The starting design is a nanobody of 118 residues, and it has no well-defined position on its target, a response regulatory domain-containing protein from unclassified Gemmatimonadota. All structures here are predictions, and each verdict on binding comes from scoring a predicted interface, with nothing measured.

Target sequence: MGKRVLLVTADLLFRSKLAAVVAAAGGEVTRDEATCDLAVLELPGPAADRVGELVRRRVPVLAFGSHVRPEALRAAREAGATAVPNSQVETRLRELLNG

Starting nanobody: QVQLVESGGGLVQPGGSLRLSCVDSRSIFSLNVVNWYRQAPGKERELVAALMIGGAAHYADSVKGRFTISRDNAKNTVYLQMRDLKPEDTAVYYCNLRVLSSRLPDPWGQGTQVTVSS

Predicted structure:
């Protein structure tokens, strides 16, 4: 069965693009943090506080955010996530799910 | 299909060191979570170390401070550096990938024996 991806973003364009990547890879988007195989989180945002817990549970985290706010990206990396600029998140997600 | 090959096991005295290697024929370590497990006689398989796609490492409490997991992408190899080995570390050690692609089953190696005895 396909992978379950927690997708947390307030941006409708990112939500649409990233959901399409998940569907194309045979996965599904979920709202259930407890059973996801991968979490994709927009920074800054309410999900930023969840990175540490997800990583402790050995859930891979792909975080994304503006390159002009490098502190949020750095904090997510220090918490154990892969963090990329907004322009790279679609490509990176495709790599992870197809790779 | 993905094939994982472990090596580096052997017989060592207490306090000694070994470095286990896990080689991936398909070059997918950087895209997946890599785990080392071990199974001692009469015990269930337990997670020893994990390397997340972002580079964070996790360790079982029993090996923390003594074992280090690392990755060399140029060689398609993940290592488990074991130092200050104890008799309770005796086990068969396995590497494993948790694959994010739905098209691939989670691959395991065949295991490498580590024996720590005086």
């Amino acid at each position: 069965m396909g992978k379950r991806v927690l997708l947390v973003t307030a941006d409708l364009l990112f939500r649409s693009k990233l959901a399409a990547v998940v569907a194309a890879a045979g996965g599904e988007v979920t709202r259930d943090e407890a059973t996801c195989d991968l979490a994709v989180l927009e920074l800054p945002g309410p999900a930023a506080d969840r990175v540490g817990e997800l990583v402790r549970r050995r859930v891979p985290v792909l975080a994304f955010g503006s390159h002009v706010r490098p502190e949020a990206l750095r904090a997510a990396r220090e918490a154990g996530a892969t963090a990329v600029p907004n322009s790279q998140v679609e490509t990176r997600l495709r790599e992870l799910l197809n790779g | 299909q993905v094939q994982l090959v472990e090596s580096g096991g052997g017989l060592v005295q207490p306090g000694g060191s070994l470095r286990l290697s896990c080689v991936d024929s398909r070059s997918i370590f950087s895209l997946n979570v890599v785990n080392w497990y071990r199974q001692a006689p009469g015990k269930e398989r337990e997670l020893v170390a994990a390397l997340m796609i972002g580079g964070a490492a996790h360790y079982a409490d029993s090996v923390k401070g003594r074992f280090t997991i690392s990755r060399d992408n140029a060689k398609n190899t993940v290592y488990l550096q074991m130092r200050d080995l104890k008799p309770e570390d005796t086990a068969v050690y396995y590497c494993n990938l948790r694959v994010l692609s739905s098209r691939l089953p989670d691959p395991w190696g065949q295991g490498t024996q580590v024996t720590v005895s005086s």

Residues are numbered sequentially along each chain, without an antibody numbering scheme. Every mutation is in the nanobody, and residues of the other chain are marked as the target's. Each step is made from and compared with the current lead, which at first is the starting design.

The first step combines L31I in CDR1, A50Y in CDR2 and R98G in CDR3. With the complex so uncertain, none of the original residues has an identifiable partner. The result is a predicted loss. The variant is also unsettled on the target, so contacts offer no explanation, and the mutations are dropped.

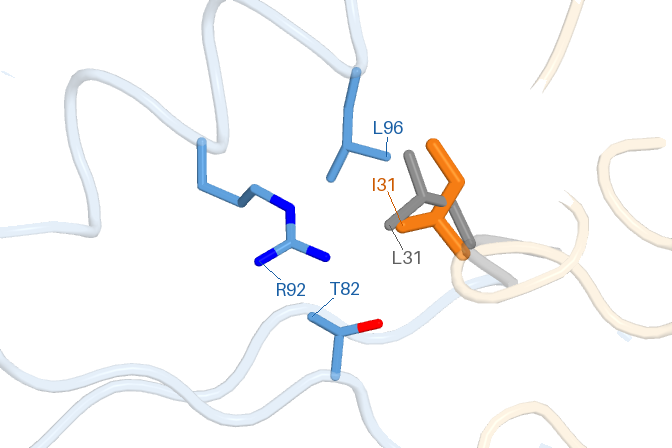
L31I near target T82, R92 and L96, with the old binder overlaid on the new pose; close-ups show the old side chain in gray, the new one in orange and target residues in blue. Throughout, dashed lines are the polar contacts of just the one model drawn; some don't hold up in repeat predictions, and the text doesn't count them.

Next, G54N adds an amide side chain to a CDR2 glycine that has no known contact. This variant is expected to be a weaker binder. It still lacks a reliable pose. Glycine allows backbone shapes that other residues find costly, which may matter here, and G54 stays.

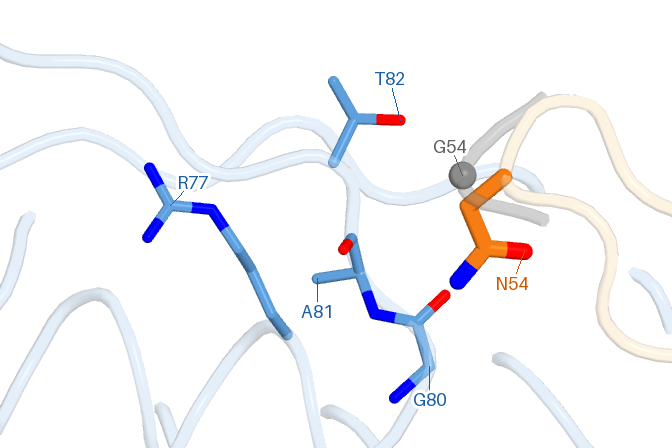
G54N with target R77, G80, A81 and T82.

S102V replaces a small polar CDR3 residue, again without an established partner, with a branched hydrophobic one. Predicted binding is essentially unchanged. Valine does not settle the complex, and the starting design remains the current lead.

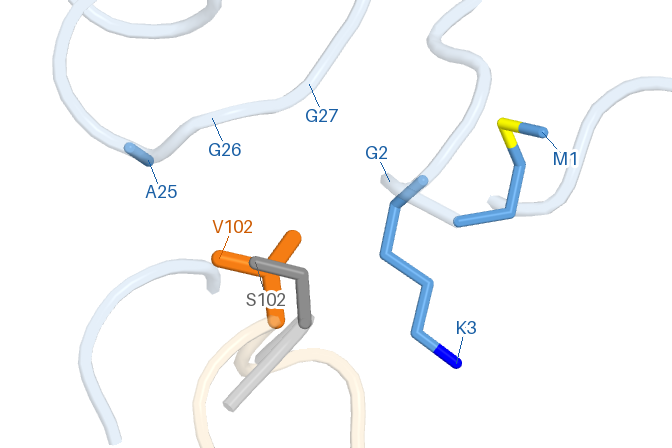
S102V with target K3, A25, G26 and G27.

A56L enlarges a CDR2 alanine whose contacts are likewise undefined. The variant is expected to be a stronger binder. The nanobody now takes up a definite position, with L56 resting against target V55 and G80. The longer hydrophobic side chain probably supplies a foothold that a methyl group cannot, and this design becomes the current lead.

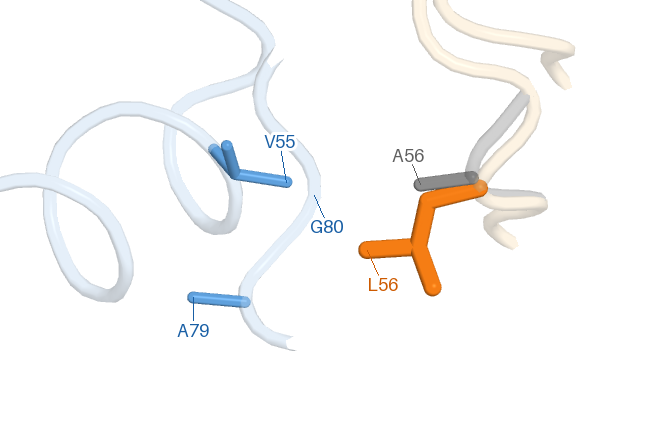
A56L with target V55, A79 and G80.

N35Q lengthens a CDR1 side chain by one methylene while keeping its amide. In the current lead, N35 only grazes target R58. The outcome is a large predicted loss. The newly acquired pose is no longer dependable, which so faint a contact does little to explain. In this setting the longer side chain may be hard to accommodate, and the lead keeps N35.

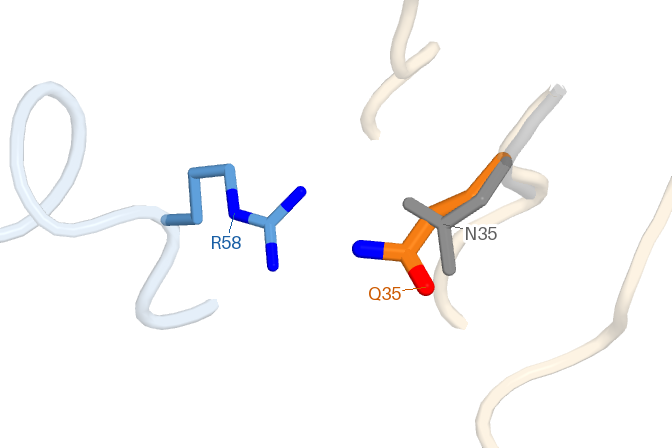
N35Q overlaid on the earlier design's pose, beside target R58.

The next step changes neighbouring CDR3 residues with R103Q and L104Y. R103 hydrogen-bonds to target N98, while L104 just brushes target G99. Together the mutations give a predicted gain and are carried forward. Neither new side chain holds a consistent target contact, and the hydrogen bonds from S101 and S102 to the backbone of target L97 and A25, respectively, disappear. The contacts therefore do not account for the gain, and neither mutation can be credited alone.

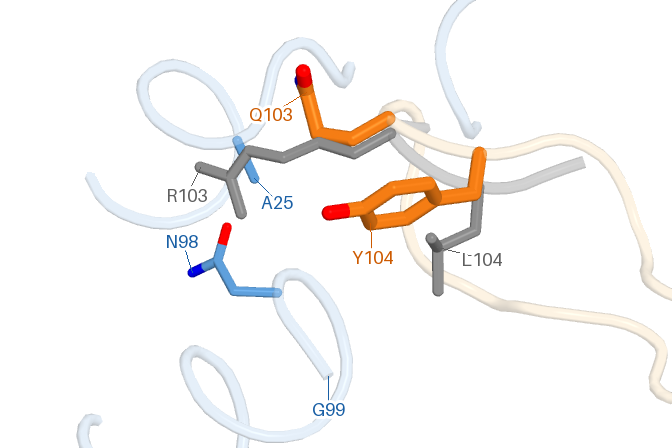
R103Q and L104Y with target A25, N98 and G99.

I53Q in CDR2 is then combined with L100M and S102L in CDR3. I53 lies against target P60, T82 and L96, and L100 against target L38, P60 and L96. S102 makes only glancing contact around target K3, A25 and L97. The triple mutant is expected to be a stronger binder and takes over as the current lead.

Q53 stays against target P60 and adds hydrogen bonds to target T82 and the backbone of target V61, while its own backbone pairs with that of target G80. M100 keeps the same partners as the leucine it replaces. L102 nestles among target K3, V5, A25 and L97 and forms a main-chain hydrogen bond with the last of these. Elsewhere, the nanobody's V33 meets target R58, and its N35 and Y37 hydrogen-bond to that arginine, although M52 leaves target V59 and P60, and L56 loosens from target V55. Polar anchoring in CDR2 and fuller hydrophobic contact in CDR3 plausibly both help, but their shares cannot be separated.

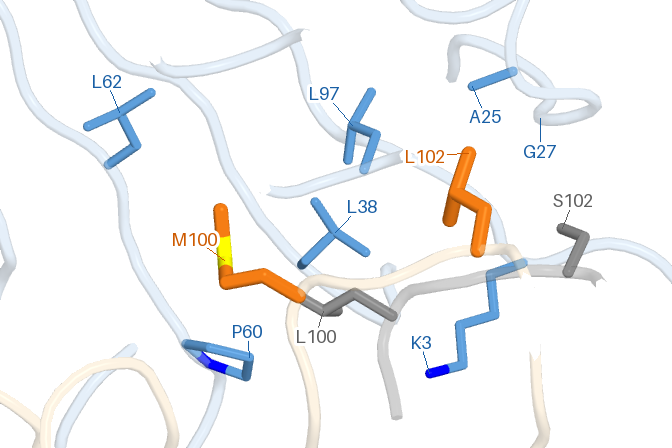
S102L and L100M with target K3, A25, L38, P60 and L97.

R98N shortens a CDR3 side chain and removes its charge. The nanobody's R98 lies along target R58, V59 and P60 and hydrogen-bonds to the backbone of target R57 and R58, despite the positive charge on target R58 close by. This mutant is expected to be a much weaker binder. No reliable pose remains. Asparagine is probably too short to reach those backbone groups, a cost that would outweigh any relief from charge repulsion. R98 is retained.

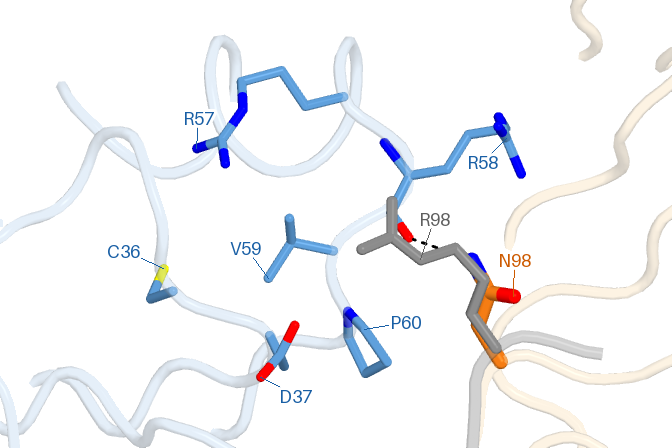
R98N with target R57, R58, V59 and P60.

The following step brings together L31N and N35L in CDR1 with V99A in CDR3. L31 touches target L96, N35 hydrogen-bonds to target R58, and the backbone of V99 hydrogen-bonds to target K3. A large predicted loss follows, and the set is discarded. The complex becomes too uncertain to assign contacts. The CDR1 changes put a polar group beside a hydrophobic partner and a hydrophobic group beside a polar one, so either could be responsible, as could the smaller residue at position 99.

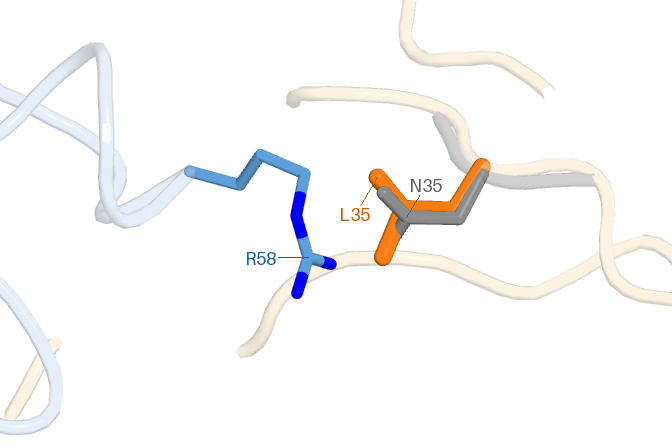
N35L overlaid on the earlier design's pose, beside target R58.

Q53I restores the original CDR2 isoleucine, while Q103K puts a positive charge back into CDR3. Q53 has its hydrogen bonds to target V61, G80 and T82. In the current lead, Q103 now reaches the target too, bonding to target N98 and the backbone of target A25 and L97. The pair is expected to bind much more weakly. I53 touches target P60, A81 and T82 but makes none of the glutamine's hydrogen bonds, and K103 keeps the links to target A25 and N98 while losing the one to target L97. The lost polar contacts are the likely cause, though the step does not isolate either position. Both glutamines stay.

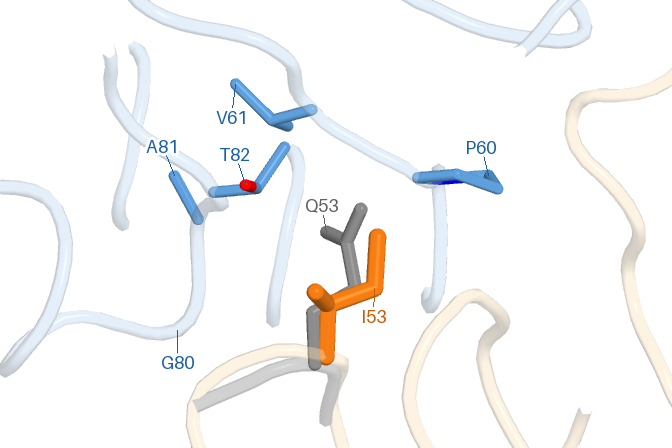
Q53I with target P60, V61, G80, A81 and T82.

L31P and L56D replace leucines in CDR1 and CDR2. L31 sits against target L96, and L56 by now only skims target V55, E78, A79 and G80. The predicted loss is large. P31 still touches target L96 and adds target T82, but D56 retains only a faint contact with target E78. The nanobody's M52 also loses its contact with target G80, and Q53 its backbone bond to the same residue. An aspartate near a glutamate may push CDR2 away, although proline could also distort CDR1. Neither mutation is kept.

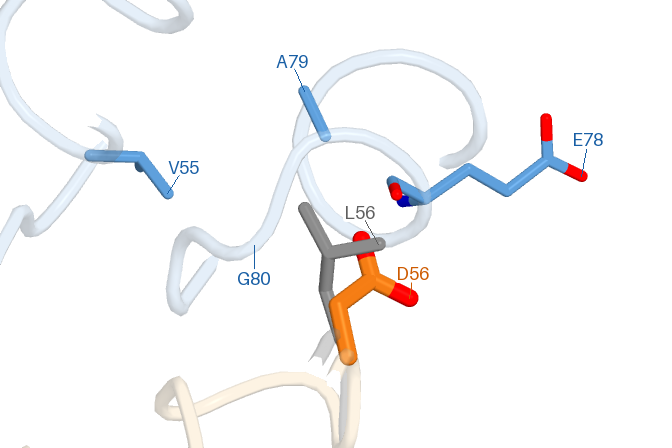
L56D with target V55, E78, A79 and G80.

S101K puts a long, charged side chain in the middle of CDR3. The backbone of S101 hydrogen-bonds to target K3 and to the main chain of target L96, and the serine also bonds to the backbone of target L97 and G99. The mutant is expected to be a far weaker binder, and it is set aside. Its position on the target is no longer defined. Serine appears to fit closely against the end of the target's last helix, where lysine would lack both the room and the short-range hydroxyl.

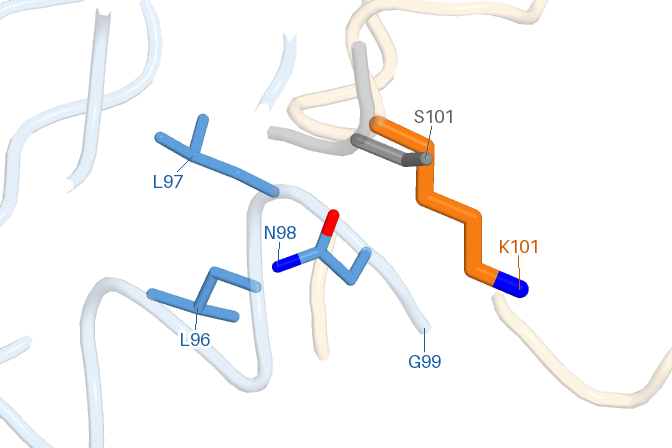
S101K with target L96, L97, N98 and G99.

S101K is then paired with Q53L, so the step alters both that serine and the glutamine bonded to target V61, G80 and T82. This too is a large predicted loss, and the current lead stands. Again there is no dependable pose. Leucine cannot make side-chain hydrogen bonds, but S101K is so damaging alone that little can be inferred about Q53L.

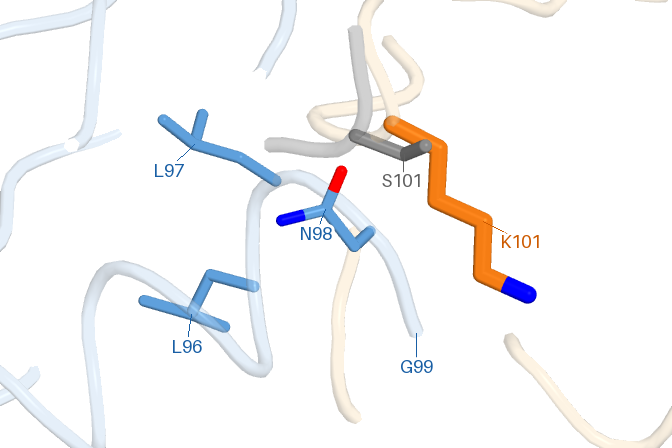
S101K in the double mutant, with target L96, L97, N98 and G99.

R98K exchanges one long basic residue for another, at the position that runs along target R58, V59 and P60 and bonds to the backbone of target R57 and R58. The change is predicted to be roughly neutral, so the lead keeps arginine. K98 holds the bond to target R57 and still lies against target R58 and P60, though the bond to target R58 and the contact with target V59 go, as does the backbone bond from Q53 to target G80. Set beside R98N, this suggests that reach and a positive, hydrogen-donating tip matter more than arginine's exact shape.

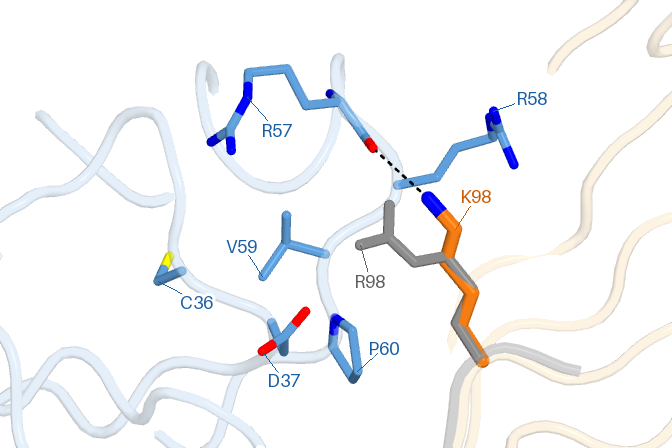
R98K with target R57, R58, V59 and P60.

M52N in CDR2 comes next, together with D106Y in CDR3. M52 contacts target V55, R58 and G80, and D106 forms a salt bridge with target K3. The double mutant is expected to be a much weaker binder and is not carried forward. Its placement is too uncertain to show new contacts. Tyrosine cannot keep the salt bridge, which is a plausible cause, but asparagine at position 52 may also contribute.

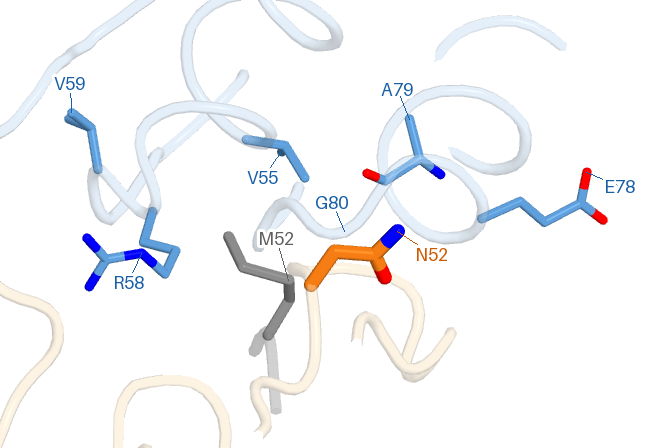
M52N overlaid on the earlier design's pose, with target V55, R58, V59 and G80.

S101D and L102G change adjacent CDR3 residues: the serine that bonds to the target backbone around L96, L97 and G99, and the leucine seated among target K3, V5, A25 and L97. The result is a large predicted loss, leaving the current lead in place. The variant has no settled pose. Aspartate would probably face backbone carbonyls to which it cannot donate a hydrogen bond, and glycine gives up the leucine's hydrophobic contact. Either could suffice.

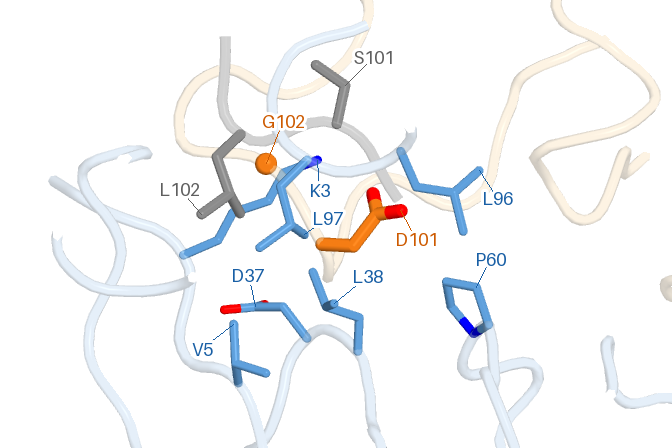
L102G and S101D overlaid on the earlier design's pose, with target K3, V5, L96 and L97.

N35Q returns in another step, now with M52S. N35 hydrogen-bonds to target R58, and M52 lies against target V55, R58 and G80. The combination is expected to be a stronger binder and becomes the current lead. Q35 keeps the hydrogen bond and also lies against target R58, while S52 touches target G80 and bonds to its backbone. Some contacts are given up: Y37 with target R58, Q53 with the backbone of target G80, and the nanobody's H58 with target V55.

The same N35Q brought a large predicted loss earlier, so its effect seems to depend on its surroundings. The smaller S52 may leave room around target R58 for glutamine, or the intervening mutations may have reseated the interface.

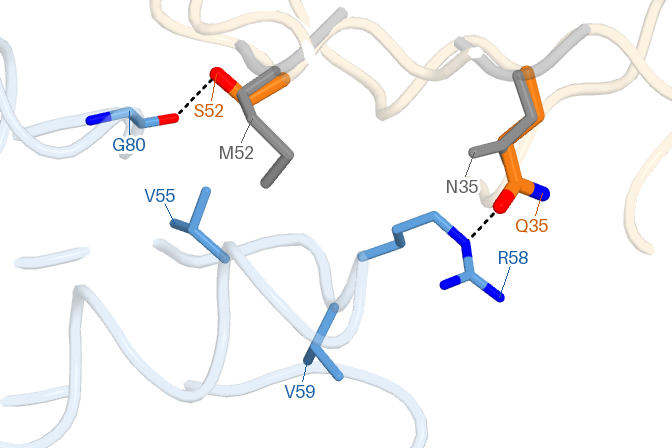
M52S and N35Q with target V55, R58, V59 and G80.

This design is the best of the series. It carries N35Q, M52S, I53Q, A56L, L100M, S102L, R103Q and L104Y, has a well-defined modelled interface, and is expected to be a far stronger binder than the start.

Final nanobody: QVQLVESGGGLVQPGGSLRLSCVDSRSIFSLNVVQWYRQAPGKERELVAALSQGGLAHYADSVKGRFTISRDNAKNTVYLQMRDLKPEDTAVYYCNLRVMSLQYPDPWGQGTQVTVSS

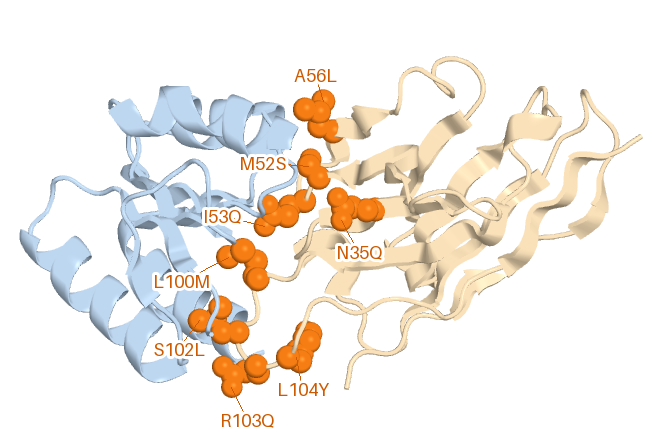
The whole final complex, with the target in pale blue, the nanobody in pale orange and the side chains that differ from the start as orange spheres.

Against this target, the predictions favor hydrophobic contact framed by hydrogen bonds, many of them to exposed backbone. In CDR3, that means a long, basic residue at position 98 to reach the backbone of target R57, methionine or leucine at 100 against target L38, P60 and L96, and a small serine at 101. Leucine at 102 fills the patch by target V5, A25 and L97, glutamine at 103 bonds around target N98, and aspartate at 106 pairs with target K3, although these were tested only in combinations.

In CDR2, the favored arrangement has S52 and the backbone of G54 bonding to target G80, with Q53 bonding to target V61 and T82. Leucine at 56 helps establish the pose, though it is not among the final contacts. The nanobody's V33, Q35, L47 and A50 surround target R58, with Q35 favored only in the later design that includes S52, and L31 covers target L96.

The clearest things to avoid are a short, neutral residue at position 98 and a bulky, charged one at 101. With less certainty, the predictions also disfavor a hydrophobic residue in place of Q53, an acidic one at 56 near target E78, and removal of the side chain at 102 or the charge at 106.